# Mutating an antibody Fv against a bacterial 2OG-Fe(II) oxygenase

The target is a bacterial 2OG-Fe(II) oxygenase, or possibly one domain of it.

Target sequence: MVNVRQQWIMWSGQVSEDLIDAIIKEAGPTKNAETFNSQEEVRSSQVAWLTRVPWVLDMLYHYVDFANQAAFKANIYKKADIQYTEYHAEQKGHYGLHHDIDWNRNDGFDRKLSVTIQLSDPSDYEGGLFEFTEVESPEKDACKAKGTVLVFPSYLTHKVNPVTKGTRKSLVAWFEGPKWV

Starting Fv, with each chain numbered sequentially: VH: QVQLLESGGKLVKPGGSLRLSCAASGFTFDDYFMIWIRQAPGKGLEWISYISLDGSSTIYADSLMGRFTISRDNAKNSLYLQMNSLRTEDTAVYYCARAEVLIRGGVALPLLLDHWGQGTLVTVSS VL: DIVMTQSPLSLPVTPGEPASISCRSSQSLLNYAGYNILEWYLQKPGQSPQLLIYLASNRASGVPDRFSGSGSGTDFTLKISRVEAEDAGVYYCMQQFFKPGTFGGGTKVEIK

The predicted pose of the binder on its target:
Amino acid sequence: MVNVRQQWIMWSGQVSEDLIDAIIKEAGPTKNAETFNSQEEVRSSQVAWLTRVPWVLDMLYHYVDFANQAAFKANIYKKADIQYTEYHAEQKGHYGLHHDIDWNRNDGFDRKLSVTIQLSDPSDYEGGLFEFTEVESPEKDACKAKGTVLVFPSYLTHKVNPVTKGTRKSLVAWFEGPKWV
Amino acid sequence: QVQLLESGGKLVKPGGSLRLSCAASGFTFDDYFMIWIRQAPGKGLEWISYISLDGSSTIYADSLMGRFTISRDNAKNSLYLQMNSLRTEDTAVYYCARAEVLIRGGVALPLLLDHWGQGTLVTVSS
Amino acid sequence: DIVMTQSPLSLPVTPGEPASISCRSSQSLLNYAGYNILEWYLQKPGQSPQLLIYLASNRASGVPDRFSGSGSGTDFTLKISRVEAEDAGVYYCMQQFFKPGTFGGGTKVEIK
């Protein structure tokens, strides 16, 4: 039937191998991800922050700006936290159901649009699938393809299923704007 | 009724600079991505540069080596290409084209170049 | 960069007869969602290019039924079932799966 609103925008396999290698090199060593209560049941992953790397912000903003202007029309700034993430099977790497907005934030900003880039070849891991709950998830093979970019509103609930073999690598960023209205 | 009109093409010497303009009418300019494409005499088409709706994102062909800058002024319905350090191989007809966004089932697909201007000739010669 | 190879370079055609133009990409243009990211453009003599076909097989608005696109992956074909005088010009394929987008070298269709 008729779909009148895009819930997410995806570029399947878009980001080149050279650019992926540059992102991973920029990230360097990773550390365990931190959560409010540090519970492994909510999230188990290795992370490195790229928030202060301007060329990474510029590259991500290209996709986020496109998706926003073509579909979401959210009020956003060119301002984001940027994280490189590894999900290792040895740690049962995952991220349980969550959304990316802190509704209790009081500094005048909200996260508006989230972006992920799939950085690992699908053959390098098993499990680790990204899924939405409130909306139809992207087609699995397209979503897993190396270089796939996915942009979605930060309020959508999503997860990363446990990695059962190997390592899944991703880049994620949370673009901010004024509070949601 | 959609119209794109390029201007500014002329003869310049190697190493010179030139600014091309593309005036848009008959559609809502801010709703379209814009692209520059060139065609050397007797040759095929070459993609040059792309600019997003509000001008915040730009992409260039690697062959330009940072010598060209794309920009737009949505208040004036105008697209621009600033060309510096011109070389004889930059001799071409330069076209502007508007790009229609195509998204199906959430998948971003190619930008369709559904309307092109008439082109403006740039000649780089001693 | 992705190389787009067209054949033939020149195609003389008698009015009313079919024409067929081939385009080959150095890498597959079939994305993981099942779309072939391949377009066809026509540049008539003295004119700017115009969009004919997108996603390998979809006709652009106003393009006559005699034009059809086919193919998948690396090999694509544009067919004109009955060539008319107004179909003369240079035909270009273009890929936009990989950045930067790249055009084929062109096929000049001449009416005999």
């Amino acid at each position: 039937m008729v779909n009148v609103r895009q819930q997410w925008i995806m570029w399947s396999g878009q980001v080149s191998e050279d650019l992926i290698d540059a992102i991973i090199k920029e990230a360097g060593p990773t550390k365990n991800a931190e959560t409010f209560n540090s519970q492994e049941e909510v999230r188990s992953s290795q992370v490195a922050w790229l928030t202060r790397v301007p060329w990474v912000l510029d590259m991500l903003y290209h996709y986020v700006d496109f998706a926003n202007q073509a579909a979401f029309k959210a009020n956003i700034y060119k301002k984001a936290d940027i994280q490189y993430t590894e999900y290792h099977a040895e740690q049962k790497g995952h991220y349980g159901l969550h959304h990316d907005i802190d509704w209790n934030r009081n500094d005048g900003f909200d996260r508006k649009l989230s972006v992920t880039i799939q950085l690992s070849d699908p053959s390098d891991y098993e499990g680790g699938l990204f899924e939405f709950t409130e909306v139809e998830s992207p087609e699995k093979d397209a979503c897993k393809a190396k270089g796939t970019v996915l942009v979605f509103p930060s309020y959508l609930t999503h997860k990363v299923n446990p990695v059962t073999k190997g390592t899944r690598k991703s880049l994620v960023a949370w673009f901010e704007g004024p509070k949601w209205v | 009724q959609v119209q794109l009109l390029e201007s500014g093409g002329k003869l310049v010497k190697p190493g010179g600079s030139l600014r091309l303009s593309c005036a848009a009418s008959g559609f809502t300019f801010d709703d379209y991505f814009m692209i520059w494409i060139r065609q050397a005499p007797g040759k095929g088409l070459e993609w040059i540069s792309y600019i997003s709706l509000d001008g915040s994102s730009t992409i260039y062909a690697d062959s330009l080596m940072g010598r060209f800058t794309i920009s737009r002024d949505n208040a004036k319905n105008s697209l621009y290409l600033q060309m510096n350090s011109l070389r004889t191989e930059d001799t071409a007809v330069y076209y502007c084209a508007r790009a229609e966004v195509l998204i199906r089932g959430g998948v971003a697909l190619p930008l369709l170049l559904d309307h092109w201007g008439q082109g403006t000739l740039v000649t780089v010669s001693s | 960069d992705i190389v787009m190879t067209q054949s033939p370079l020149s195609l003389p055609v008698t009015p009313g007869e079919p024409a067929s133009i081939s385009c080959r990409s150095s890498q597959s243009l079939l994305n993981y969602a099942g779309y072939n990211i391949l377009e066809w453009y026509l540049q008539k003599p003295g004119q700017s290019p115009q969009l004919l076909i997108y996603l390998a097989s979809n006709r652009a608005s106003g393009v006559p039924d005699r034009f059809s696109g086919s193919g998948s992956g690396t090999d694509f074909t544009l067919k004109i079932s009955r060539v008319e005088a107004e179909d003369a010009g240079v035909y270009y394929c273009m890929q936009q799966f990989f950045k930067p987008g790249t055009f084929g070298g062109g096929t000049k269709v001449e009416i005999k």

All structures and binding effects described here came from computation rather than measurement.

## 1. Heavy Asp54Asn

Heavy Asp54Asn, in CDR-H2, left predicted affinity essentially unchanged. The aspartate had hydrogen-bonded to target Gln69 while lying near the like charge of target Asp65. Asparagine kept the bonding and removed that charge pairing, and light Tyr32 and Phe97 gained packing against target Gly13 and Gln14, respectively. Any repulsion had apparently cost little. The starting design remained the template.

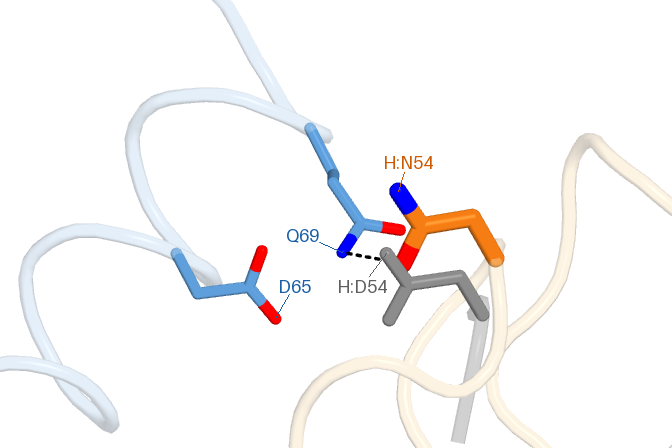
Heavy Asp54Asn near target Asp65 and Gln69, with the old side chain gray, the new one orange and target residues blue. These views use one predicted model apiece and draw its polar contacts as dashes; the text follows the consensus of the predictions, so the two can differ.

## 2. Heavy Ala108Glu

With heavy Ala108Glu, predicted affinity fell sharply. In CDR-H3, the alanine had paired its backbone with that of target Met10 and rested against Trp11, both in a strand. The mutant could not be placed reliably on the target, so its contacts were unknown. A long, charged side chain probably fitted poorly where a methyl group had met an aromatic residue. Alanine was retained.

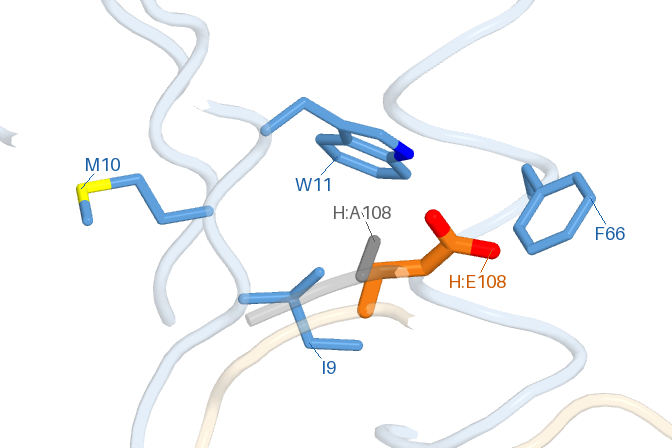
Heavy Ala108Glu with target Ile9, Met10, Trp11 and Phe66.

## 3. Heavy Gly106Thr

Computed binding went down steeply with heavy Gly106Thr. This CDR-H3 glycine had used its backbone to hydrogen-bond to target Gln6 and to the main chain of Met10. No dependable model of the mutant complex emerged. Glycine permits close approach and backbone angles that other residues resist, and the branched threonine may have denied the loop either. The template stood.

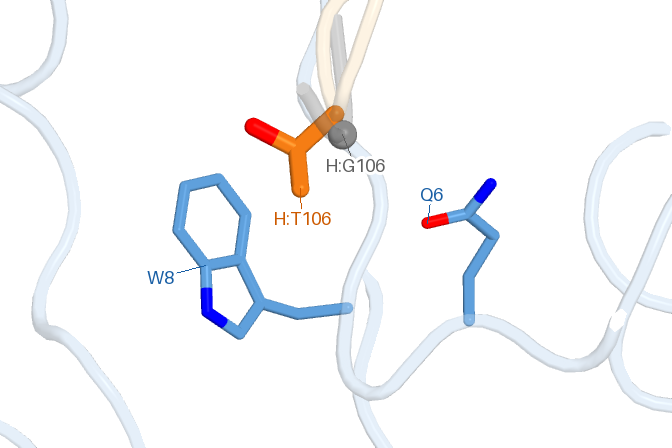
Heavy Gly106Thr beside target Gln6 and Trp8.

## 4. Heavy Gly106Leu

Heavy Gly106Leu also caused a large decrease in predicted affinity. The binding mode again became uncertain, with no assurance that the bonds to target Gln6 and Met10 survived. Leucine is nonpolar and branches farther from the backbone than threonine, so their shared result suggested a problem with having a side chain here at all. Glycine stayed.

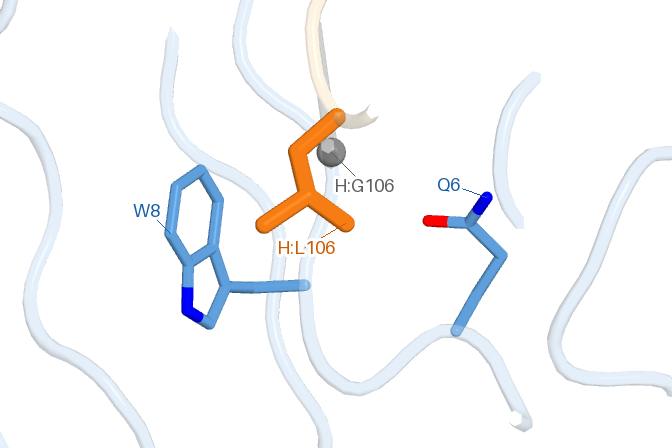
Heavy Gly106Leu beside target Gln6 and Trp8.

## 5. Heavy Ile103Val

Predicted affinity dropped steeply on mutation of heavy Ile103 to valine. The CDR-H3 isoleucine had packed against target Gln6 and Ile9, whereas the mutant gave no trustworthy bound structure. Valine is only one methylene smaller. That carbon may have completed a snug fit or supported the loop, but the contacts did not account for so large an effect. The mutation was discarded.

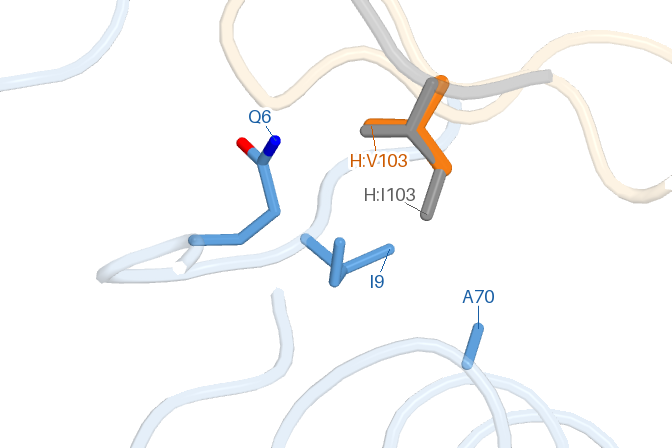
Heavy Ile103Val with target Gln6, Ile9 and Ala70.

## 6. Heavy Gly105Asp/light Phe97Tyr

Together, heavy Gly105Asp/light Phe97Tyr left computed binding about level. Heavy Gly105 had grazed target Gln6 and Trp8, and the aspartate grazed only Trp8. In CDR-L3, Phe97 had lightly touched target Ser12, Gly13 and Gln14. Tyrosine hydrogen-bonded to the Ser12 backbone and, through its own backbone, to Gln14.

Elsewhere, light Tyr32 gained packing on target Gly13, while heavy Tyr50 lost its packing on target His62. Gains and losses may have cancelled, or each may have been negligible. Neither mutation was carried forward.

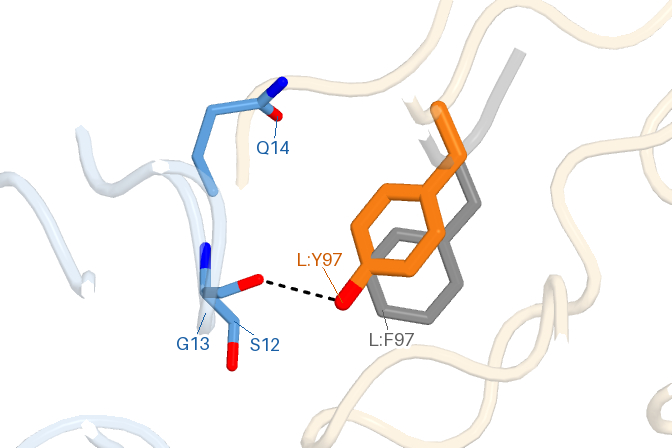
Light Phe97Tyr with target Ser12, Gly13 and Gln14.

## 7. Heavy Asp54Thr/Gly106Pro

For heavy Asp54Thr/Gly106Pro, predicted affinity fell far below that of the template. No reliable complex showed what became of the bonds from heavy Asp54 to target Gln69, or from heavy Gly106 to target Gln6 and Met10. Proline restricts the backbone and lacks an amide hydrogen, making it the likelier cause given the earlier results at 106, although the threonine was not tested alone. The template was unchanged.

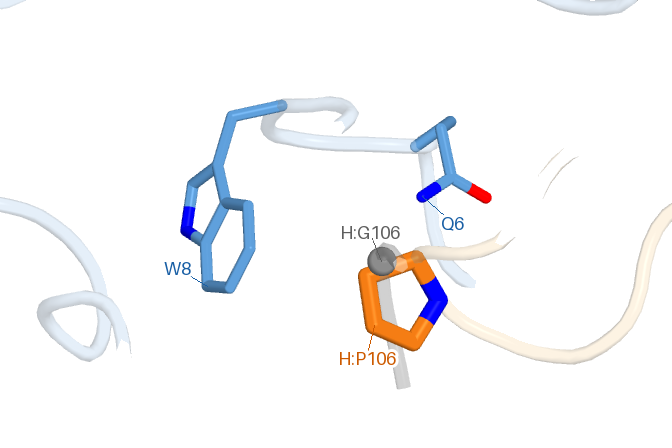
Heavy Gly106Pro beside target Gln6 and Trp8.

## 8. Heavy Ser52Thr/light Lys99Phe

Predicted affinity rose with heavy Ser52Thr/light Lys99Phe. In CDR-H2, the serine had hydrogen-bonded to target Asp65, and threonine reached Gln69 as well, on the same helix. Its methyl group may have steadied the hydroxyl between them. In CDR-L3, the lysine's hydrogen bond to target His62 gave way to a faint contact between phenylalanine and target Gln14.

The added bond offered one explanation and removal of a charge that is costly to desolvate another, but the mutations were not separated. This design became the template.

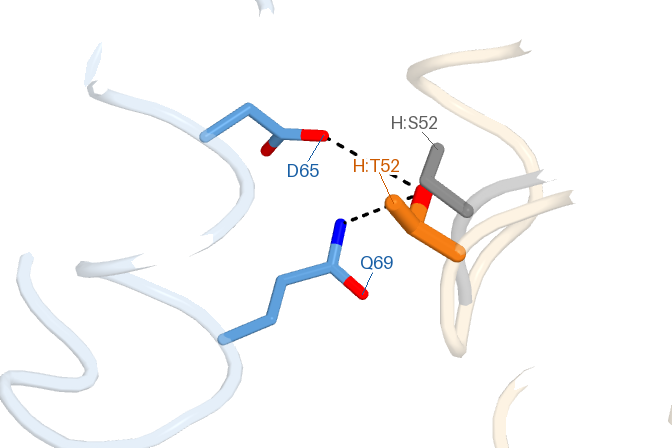
Heavy Ser52Thr with target Asp65 and Gln69.

## 9. Heavy Ile59Tyr/light Phe98Arg

Heavy Ile59Tyr/light Phe98Arg made no appreciable difference to predicted affinity. The CDR-H2 isoleucine had packed on target His62, but tyrosine held no lasting contact. In CDR-L3, Phe98 had packed on target Gln14, whereas arginine hydrogen-bonded to the backbone of target Gly13 and Gln14 and lay against Ser16. Arginine suits exposed loop carbonyls, and its bonds may have offset the lost packing. The pair was not kept.

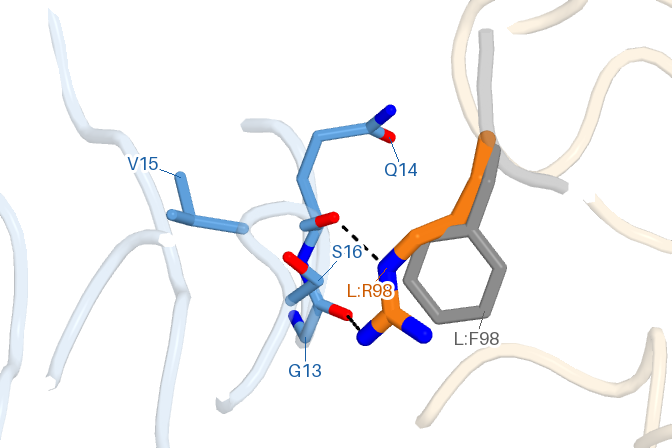
Light Phe98Arg along target Gly13, Gln14, Val15 and Ser16.

## 10. Light Ile37Leu

Computed binding went up markedly with light Ile37Leu. The CDR-L1 isoleucine had made no persistent target contact, and leucine only brushed target Gln14. Nearby, however, light Tyr32 gained packing on target Ser12 and Gly13, and light Phe97 on Gln14.

Moving the side-chain branch outward may have let the light-chain loops settle against this target loop. Similar contacts had appeared in design 1 without benefit, so they were at best a partial explanation. Leucine entered the template.

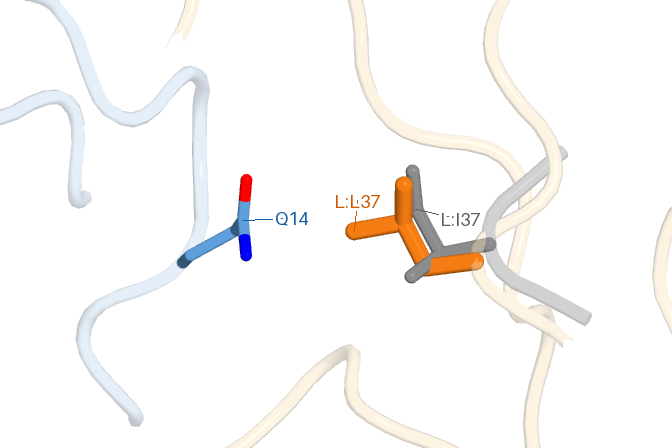
Light Ile37Leu near target Gln14.

## 11. Heavy Tyr50Ser

Heavy Tyr50Ser decreased predicted affinity. In the template, this CDR-H2 tyrosine both packed on target His62 and hydrogen-bonded to it. Serine made no sustained target contact, and light Tyr32 also lost its packing on target Ser12 and Gly13. Although serine preserved a hydroxyl, it presumably lacked the reach and flat surface needed to engage the histidine. Tyrosine was retained.

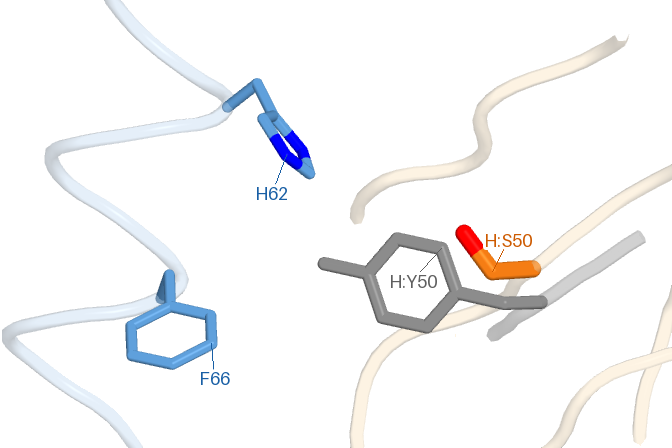
Heavy Tyr50Ser with target His62 and Phe66.

## 12. Light Tyr32Gly

With light Tyr32Gly, predicted affinity increased. The CDR-L1 tyrosine had packed on target Ser12, Gly13, Ala142 and Ala145, and its backbone had hydrogen-bonded to Ser12. Glycine gave up the packing but kept backbone bonding to Ser12, now including a link between the main chains. Light Asn31 also came to rest against target Gln14.

Removing the ring probably allowed a closer or less strained fit between the loops, worth more than the surface surrendered. The design became the new template.

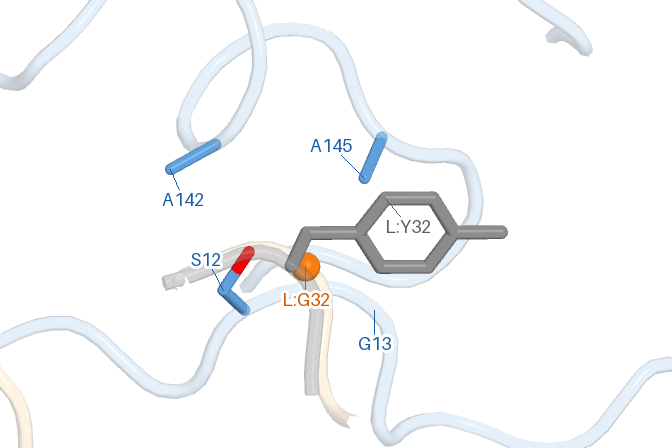
Light Tyr32Gly with target Ser12, Gly13, Ala142 and Ala145.

## 13. Heavy Gly106Asp

Heavy Gly106Asp sent computed binding sharply down. The aspartate packed on target Trp8, but the glycine's backbone bonds to target Gln6 and Met10 were gone, as was the bond from heavy Thr52 to target Gln69. New packing of heavy Val101 on target Ala70 and light Asn31 on target Ser12 did not compensate.

Polar, nonpolar, cyclic and charged replacements had now all accompanied large losses, suggesting that the backbone pairing depended on glycine's size or flexibility. The template kept its glycine.

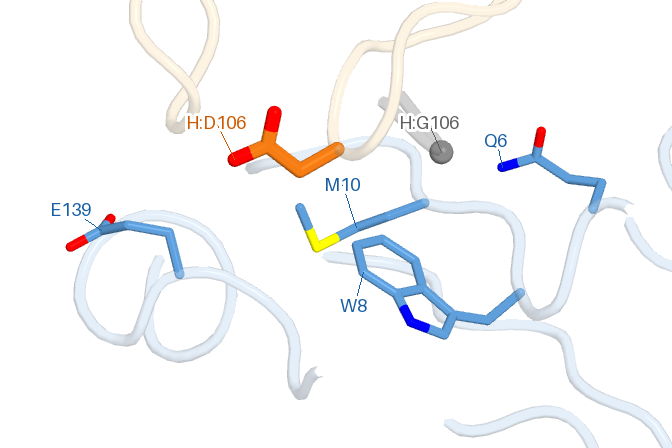
Heavy Gly106Asp with target Gln6, Trp8, Met10 and Glu139.

## 14. Light Gln96Glu

Predicted affinity held steady with light Gln96Glu. Both residues made only glancing contact with target Gln14 from CDR-L3. They are nearly identical in shape, and the added charge apparently mattered little at so peripheral a position. The mutation was not adopted.

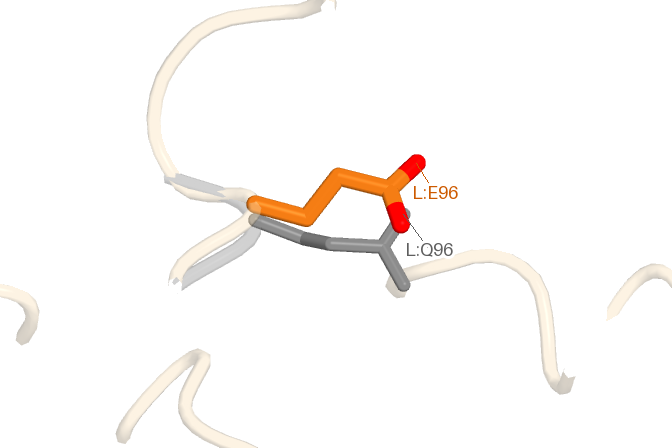
Light Gln96Glu, with no target residue near enough to be drawn.

## What the predictions favored

The best design was design 12, carrying heavy Ser52Thr and light Tyr32Gly/Ile37Leu/Lys99Phe. Its interface was modelled with confidence, and its predicted affinity was far above that of the starting Fv.

Final sequence: VH: QVQLLESGGKLVKPGGSLRLSCAASGFTFDDYFMIWIRQAPGKGLEWISYITLDGSSTIYADSLMGRFTISRDNAKNSLYLQMNSLRTEDTAVYYCARAEVLIRGGVALPLLLDHWGQGTLVTVSS VL: DIVMTQSPLSLPVTPGEPASISCRSSQSLLNGAGYNLLEWYLQKPGQSPQLLIYLASNRASGVPDRFSGSGSGTDFTLKISRVEAEDAGVYYCMQQFFFPGTFGGGTKVEIK

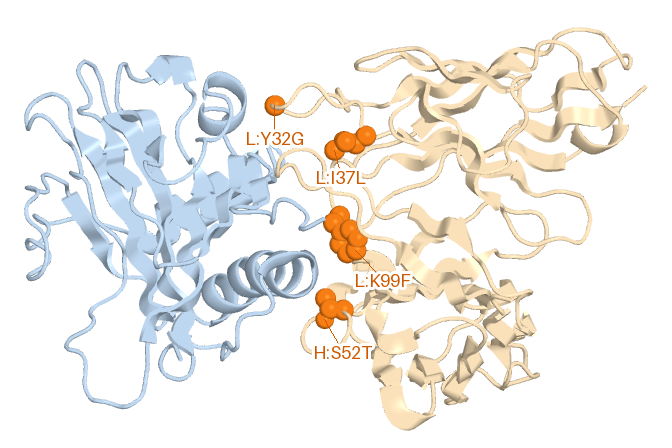
The final complex, with the target pale blue, the binder pale orange and side chains that differ from the start as orange spheres.

Around target Gln6 to Trp11, the predictions favored a closely fitted CDR-H3: isoleucine at heavy 103 for packing, with glycine at 106 and a small alanine at 108 for backbone pairing with target Met10. Shortening 103, adding a side chain at 106 or placing glutamate at 108 gave the largest predicted losses.

On the helix bearing target His62, Asp65, Phe66 and Gln69, they favored tyrosine over serine at heavy 50 and compact hydrogen-bonding residues along CDR-H2, including Thr52, which was adopted together with light Phe99. Heavy Phe33, Val101 and Leu111 gave target Phe66 nonpolar cover, though they were never varied. Neutralizing heavy Asp54 brought no evident gain.

Along target Ser12 to Ser16, they favored glycine at light 32 and leucine at light 37, with light Asn31, Phe97 and Phe98 around target Gln14. Extra hydrogen bonds from light 97 or 98 gave no net benefit in the pairs tested. Overall, the predictions favored close backbone contact with the target's N-terminal segment, and the avoidance of side chains that might obstruct it.